Designing a minibinder against an MPN domain-containing protein

The target is an MPN domain-containing protein from Flavobacteriales.

Target sequence: MFLPMNLGQDALLAMTKDAERAFPNECCGFFYGHEEGGERRILASTAVENSKEGDQRRRFLISDLDYMRAERHATKTGMALLGVYHSHPLHPAIPSEHDLAVALPFFSYIIVSVQPEGTHHVRSWQLDDQRQFSEETILHLPTKWRVKAHNI

Starting binder sequence: MDKEELYAKAYKLGRELAYDVIKNKKMSYEEKKKKYKEGLKLINKVDIDNKDDFLDFIYEFYKDSLTEKEMKEIFDKYNKLIEIIKKQ

Computed backbone of the complex, before any changes:
């Protein structure tokens, strides 16, 4: 079970704007911050240009070069590379089989579900020690972007 | 192959090595995470322009974490990628 993550407002805004700008195509990028005692605080994000090959609306590609550059950026700015975000145009913020196949251990994976009217849900996931995604709670996420609990 | 592609291949090698070193060890999830991230961080600091130093650095970094048999198995697994890196 993962501790809740603190997703900073600047990073959240950048991710959702990137997802809305790219719609109906997928966007992707990296996010950075600090991790202390298993608690992740996300301070910044950077967009990555998605691959020009294939149908970008259904999946993202991040190259080894992109990962290398992200790690160097994190070092240069005094932060840690904490994970990857990408968007799901017209689909829930739930990892797909492709997302699982390419996922790296110990990274957070933020998924931004987008609709024609804008951002729908924002959810975060990590691989557990059995290589299955488990959801991370995002602290201070605006109510409009949370999956609603049952009201009883 | 240009210099950025070489750096990307070295990063991929280092990332896969960092995981292979810890994936079957009996240690906690938090210990595995710490060692994996330390490996990635150190690989990112290595100067790939001196390719002999890069491979020696990886060997020296992991030699105390692995048996010689485990080290050989890992290096055999990545032999093609290692040879590509060495020939540049």
């Amino acid at each position: 079970m993962f501790l809740p993550m603190n997703l900073g407002q600047d990073a959240l805004l950048a991710m959702t704007k990137d997802a809305e700008r790219a719609f109906p195509n997928e966007c992707c990028g990296f996010f950075y911050g600090h991790e202390e005692g298993g608690e992740r605080r996300i301070l910044a994000s950077t967009a990555v240009e998605n691959s020009k090959e294939g149908d970008q609306r259904r999946r993202f590609l991040i190259s080894d070069l992109d990962y290398m550059r992200a790690e160097r950026h994190a070092t240069k700015t005094g932060m840690a590379l904490l994970g990857v975000y990408h968007s799901h145009p017209l689909h829930p913020a739930i990892p797909s089989e492709h997302d699982l196949a390419v996922a790296l251990p110990f990274f957070s994976y933020i998924i931004v579900s987008v609709q024609p009217e804008g951002t729908h849900h924002v959810r975060s996931w990590q691989l557990d020690d059995q290589r299955q995604f488990s959801e991370e709670t995002i602290l201070h996420l605006p109510t409009k972007w949370r999956v609603k609990a049952h009201n009883i | 192959m240009d210099k950025e592609e070489l750096y990307a291949k070295a990063y991929k090698l280092g990332r896969e090595l960092a995981y292979d070193v810890i994936k079957n060890k009996k240690m906690s999830y938090e210990e595995k995470k710490k060692k994996y991230k330390e490996g990635l961080k150190l690989i990112n600091k290595v100067d790939i322009d001196n390719k002999d130093d890069f491979l020696d650095f990886i060997y020296e970094f992991y030699k105390d974490s692995l048996t010689e048999k485990e080290m050989k198995e890992i290096f055999d697994k990545y032999n093609k990628l290692i040879e590509i890196i060495k020939k540049q």

All structures and binding effects here are computed estimates that only experiments could confirm.

In round 1, K33H is predicted to render the binder neither more nor less potent at binding the target. The lysine, in helix 2, forms a salt bridge with target E35, lies against F106 and sits near the like-charged R40. Histidine keeps only the F106 contact, so losing an attraction and a repulsion together may even out. The starting sequence remains the working design.

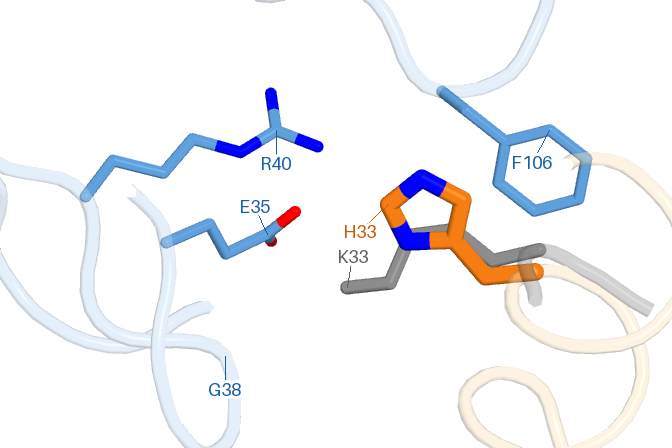
K33H near target E35, R40 and F106, with the old side chain gray, the new one orange and target residues blue. Throughout, dashed lines are the polar contacts of just the one model drawn; the text goes by what most predictions agree on, which may be fewer bonds.

Round 2 introduces A8Y, R15K and I22P, and the target is expected to find this binder a far looser partner. In helix 1, the original residues meet target D64, L65, L104 and F106. The variant cannot be placed reliably, so its contacts are unknown. Proline may disrupt the helix, or tyrosine may crowd the interface. We keep none of the three.

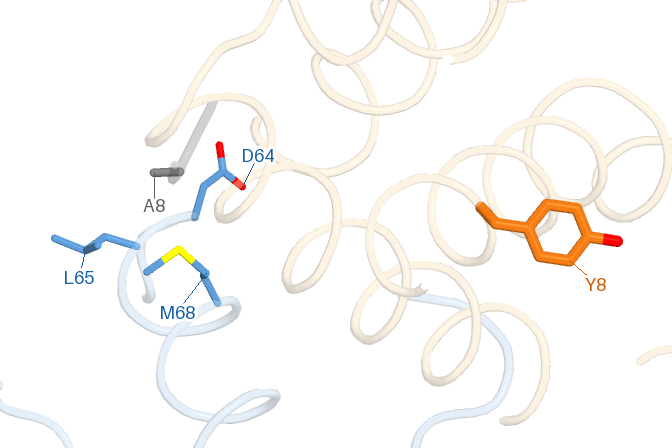
A8Y, laid onto the earlier design's pose, beside target D64, L65 and M68.

Per the model, round 3's K32T, Y36W and L40Y greatly lower affinity. In helix 2, K32 and Y36 rest on target F106, while L40 grazes E71. Again no dependable pose emerges. Two larger rings on one helix face may be hard to accommodate, and the set is dropped.

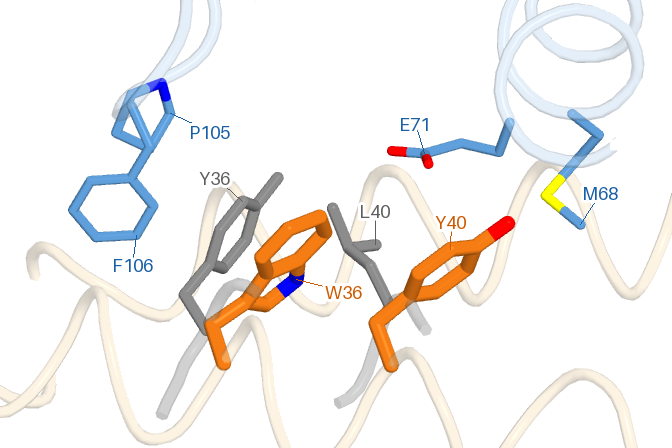
Y36W and L40Y with target M68, E71, P105 and F106.

Relative to the working design, Y29F in round 4 gives a predicted equivalent binder. Removing this helix 2 hydroxyl costs hydrogen bonds to target Q126 and the L127 backbone, while the ring stays against F2, F106 and D129. Those bonds therefore seem dispensable. Y29 stays.

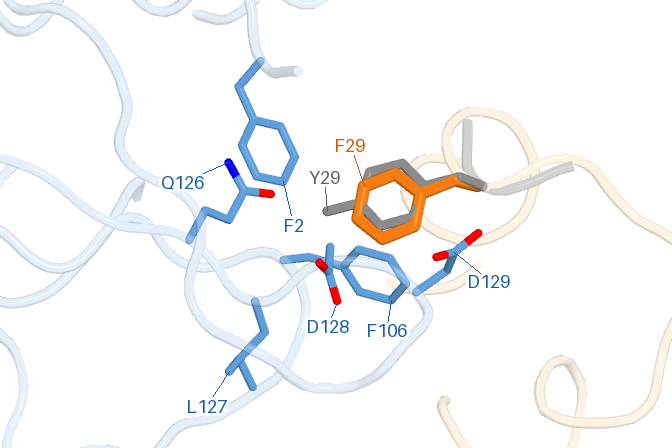
Y29F among target F2, F106 and Q126 to D129.

Round 5 tests A8L, and the computed verdict is neutral for binding. Leucine keeps alanine's contacts from helix 1 to target D64 and L65 and adds M68, but binder Y7 loses M68. The site apparently has room for a larger nonpolar group without rewarding it, and alanine is retained.

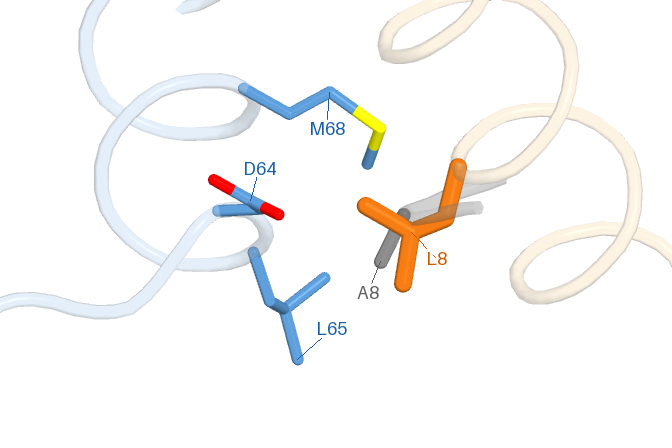
A8L beside target D64, L65 and M68.

For round 6's K37F and I85L variant, we'd expect stronger binding than the working design's. In helix 2, K37 pairs with target E35 but lies near the positive R40. Phenylalanine instead nestles against target F106 and F107, an aromatic patch that suits a nonpolar ring. Position 85, in helix 4, makes no lasting target contact either way, so K37F is the likelier cause, though it is not tested alone. Both mutations enter the working design.

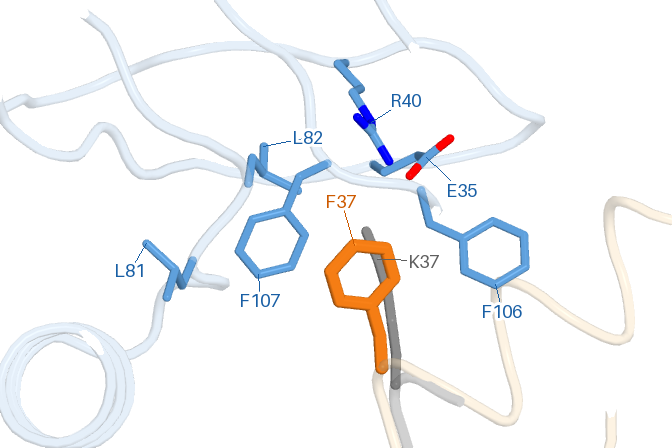
K37F with target E35, R40, L81, L82, F106 and F107.

In round 7, Y19D, Y29V and Y36L render the binder far less potent in the prediction. These tyrosines, from helices 1 and 2, all touch target F106, with Y19 also on P105 and Y29 on F2. The variant has no trustworthy pose, but removing three rings plausibly dismantles the cover over this hydrophobic loop. We discard it.

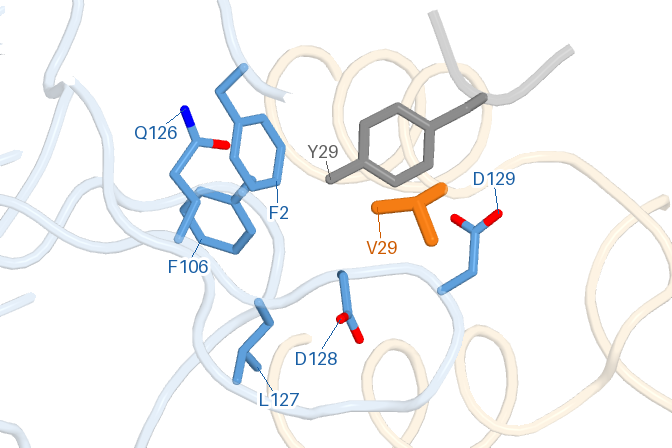
Y29V with target F2, F106 and Q126 to D129.

If Y7F, K12L and I22V are engineered into helix 1, as in round 8, the target is predicted to find the binder a much looser partner. Position 7 still skims target M68 and position 12 still meets D64. Valine only brushes F106, and binder L40 loses target F107. These modest shifts do not explain so large a drop. The working design stands.

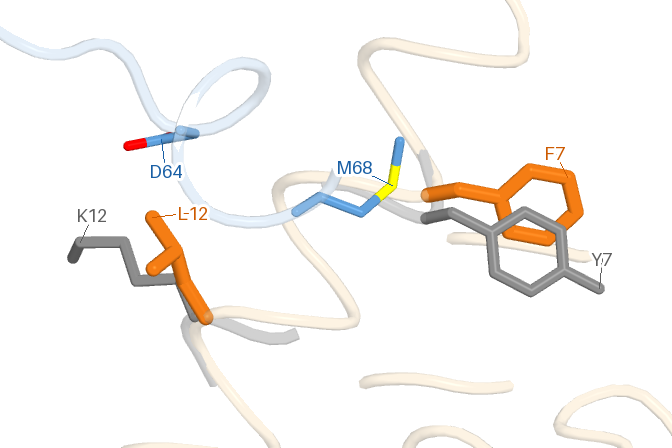
Y7F and K12L near target D64 and M68.

Round 9 brings Y11S and L40Q, which per the model probably lower affinity. Y11, in helix 1, spreads across target Y67, M68 and E71. Serine keeps M68 and a hydrogen bond to E71 but covers much less surface, a possible cause of the loss. In helix 2, Q40 trades leucine's contact with target F107 for a hydrogen bond to the L81 backbone. The pair is not kept.

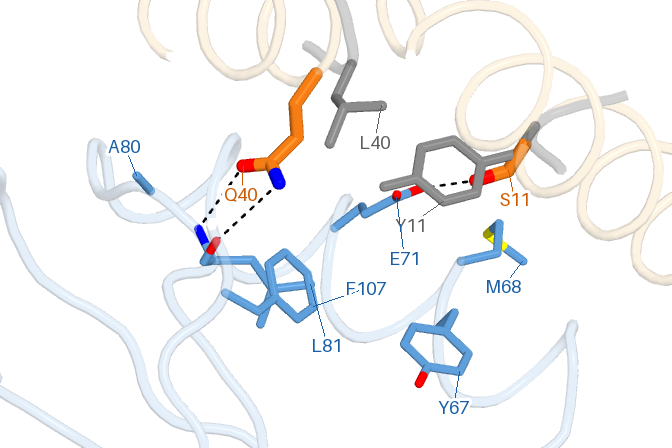
Y11S and L40Q with target Y67, M68, E71, A80, L81 and F107.

In round 10, E30K and K41D in helix 2 make a poorer predicted binder than the working design. E30K removes a like-charge approach to target E35 but forms no stable contact. K41D gives up a hydrogen bond to the target's M79 backbone, whose carbonyl an aspartate cannot donate to. Binder Y11 also loses its bond to target E71. These losses may outweigh the relieved repulsion, and we leave both out.

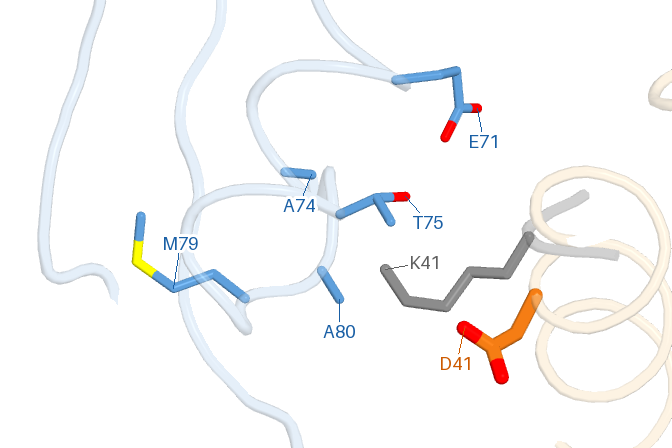
K41D near target E71, A74, T75, M79 and A80.

Round 11 combines I22S, Y36F and L40Q, and the computed verdict is stabilizing for binding. S22, in helix 1, touches target P105 as well as F106. F36 reaches target F107 in addition to F106, a nonpolar setting that may suit a ring without a hydroxyl. Q40 again bonds to the target's L81 backbone, and binder Y11 switches its hydrogen bond from target E71 to R72. All three are carried forward, sharing the credit. Since L40Q appears here too, Y11S becomes the likelier liability in round 9.

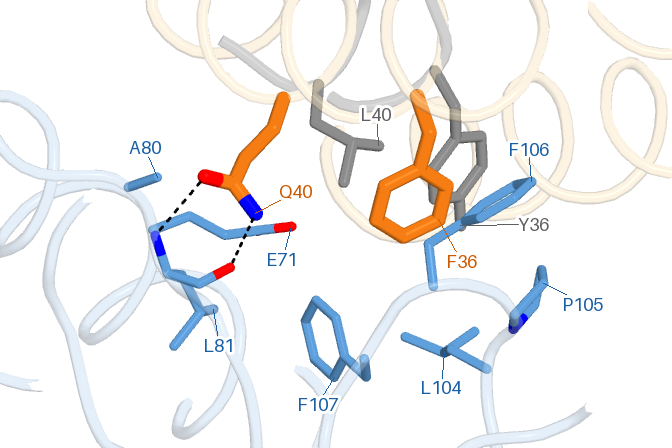
Y36F and L40Q with target E71, A80, L81 and L104 to F107.

For the A8D, Y19L and K41R variant of round 12, we'd expect far weaker binding. A8 sits against target D64, L65 and M68. Aspartate retains only a hydrogen bond to the L65 backbone and brings negative charge near D64, a plausible penalty where alanine and leucine both fit. L19 touches target L104 and P105, R41 makes only glancing contacts, and binder Y11 loses target R72. The set is rejected.

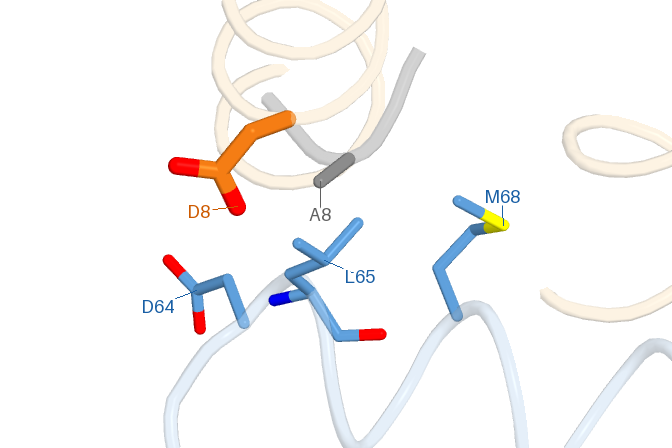
A8D beside target D64, L65 and M68.

In round 13, K32Y is predicted to render the binder much less potent. Both side chains lie on target F106, so the local contacts do not explain the result. Farther off, binder Y11 loses target R72 and binder R15 loses its salt bridge to D64, suggesting that the ring shifts how the binder sits. K32 stays.

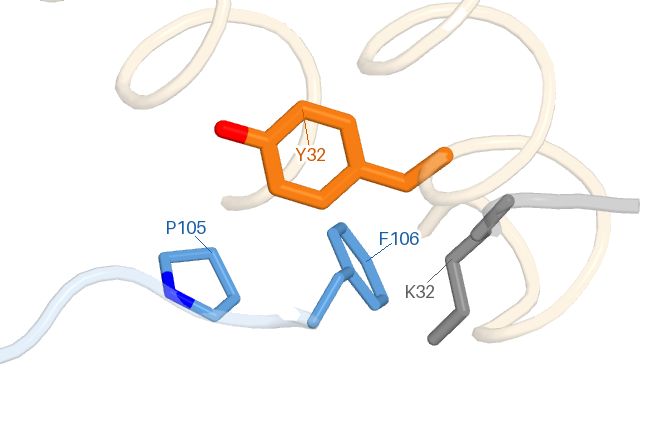
K32Y next to target P105 and F106.

If round 14's Y7R and Y11F are built in, the target is expected to find the binder a looser partner. R7 settles against target M68. F11 keeps M68 but loses E71 and R72, including the hydrogen bond that tyrosine's hydroxyl makes possible. Together with round 9, this suggests that position 11 benefits from both ring and hydroxyl. Neither mutation is adopted.

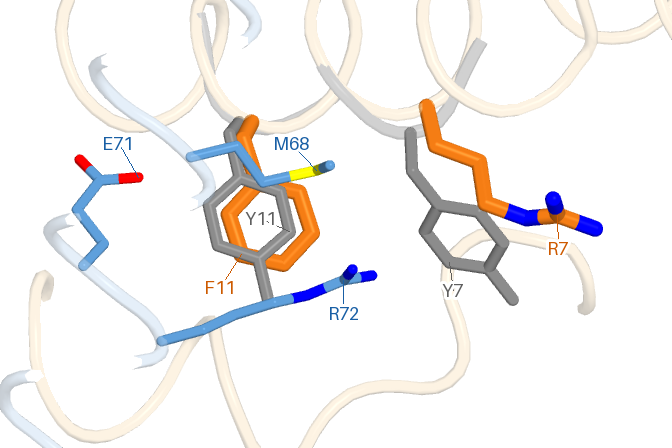
Y11F and Y7R with target M68, E71 and R72.

Per the model, A18G in round 15 probably boosts affinity. This helix 1 position has no persistent target contact before or after, but binder F37 regains target F107. Glycine usually destabilizes helices, yet removing a methyl group may let the binder's helices settle differently here. The effect appears indirect, and A18G joins the working design.

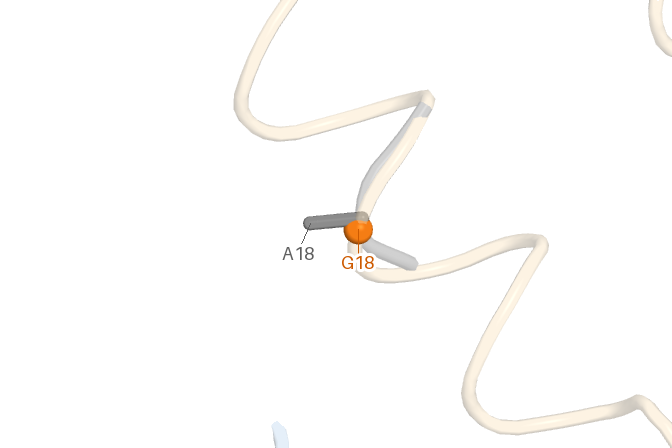
A18G, with no target residue close enough to be drawn.

Relative to the working design, R15W and N44L in round 16 make a poorer predicted binder. R15, in helix 1, forms salt bridges with target D64 and E71, whereas tryptophan turns toward L104, F106 and F107. N44, in helix 2, hydrogen-bonds to target T75 and the E71 backbone, whereas leucine merely touches M68 and E71. The new nonpolar contacts apparently cannot repay the polar ones, and we keep neither.

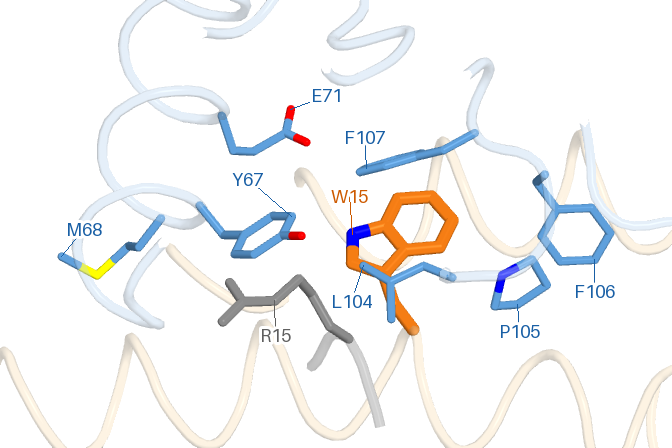
R15W with target Y67, M68, E71 and L104 to F107.

Round 17 tries R15I, Y19F and N44I, and the computed verdict is destabilizing for binding. I15 reaches only target L104, F19 adds L104 to its P105 contact, and I44 lies against M68, E71 and R72. The same salt bridges and hydrogen bonds disappear as in round 16, supporting the inference that one or both polar residues matter. The working design is unchanged.

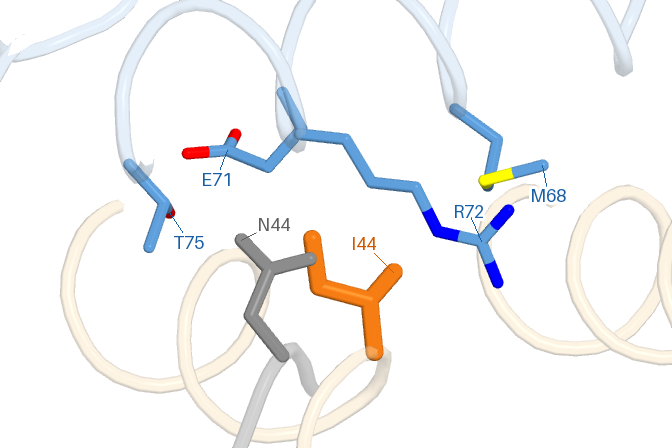
N44I with target M68, E71, R72 and T75.

The best design is thus that of round 15, carrying A18G, I22S, Y36F, K37F, L40Q and I85L. It is predicted to bind far better than the start, with a confidently modelled interface.

Final binder sequence: MDKEELYAKAYKLGRELGYDVSKNKKMSYEEKKKKFFEGQKLINKVDIDNKDDFLDFIYEFYKDSLTEKEMKEIFDKYNKLIEILKKQ

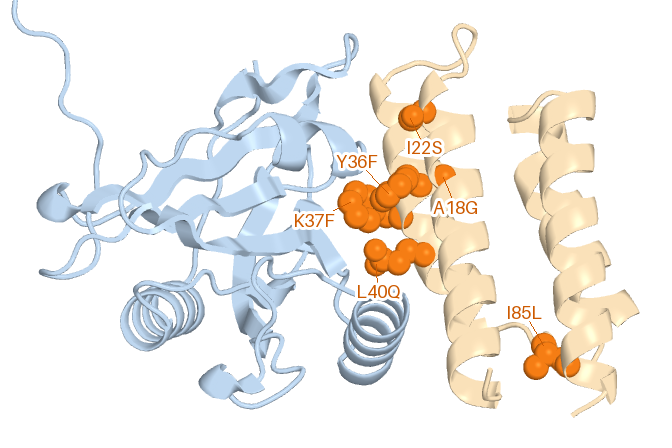
The final complex, with the target pale blue, the binder pale orange and side chains that differ from the start as orange spheres.

The predictions favor a binder that serves two different target surfaces. Around the target's P105, F106 and F107, they favor rings at binder positions 19, 29, 36 and 37, with phenylalanine at the last two, alongside serine at 22 and lysine at 32. Along the target helix from D64 to T75, they favor an uncharged alanine or leucine at 8, tyrosine at 11, arginine at 15 for the acidic residues, and asparagine at 44 for hydrogen bonds. Glutamine at 40 reaches the target's L81 backbone between these surfaces, and glycine at 18 seems to help indirectly.

The predictions disfavor tyrosine at 32 most clearly, since it is tested alone. With less certainty, because the mutations come in groups, they argue against aspartate at 8, proline at 22, stripping the rings around target F106, and making 15 and 44 hydrophobic.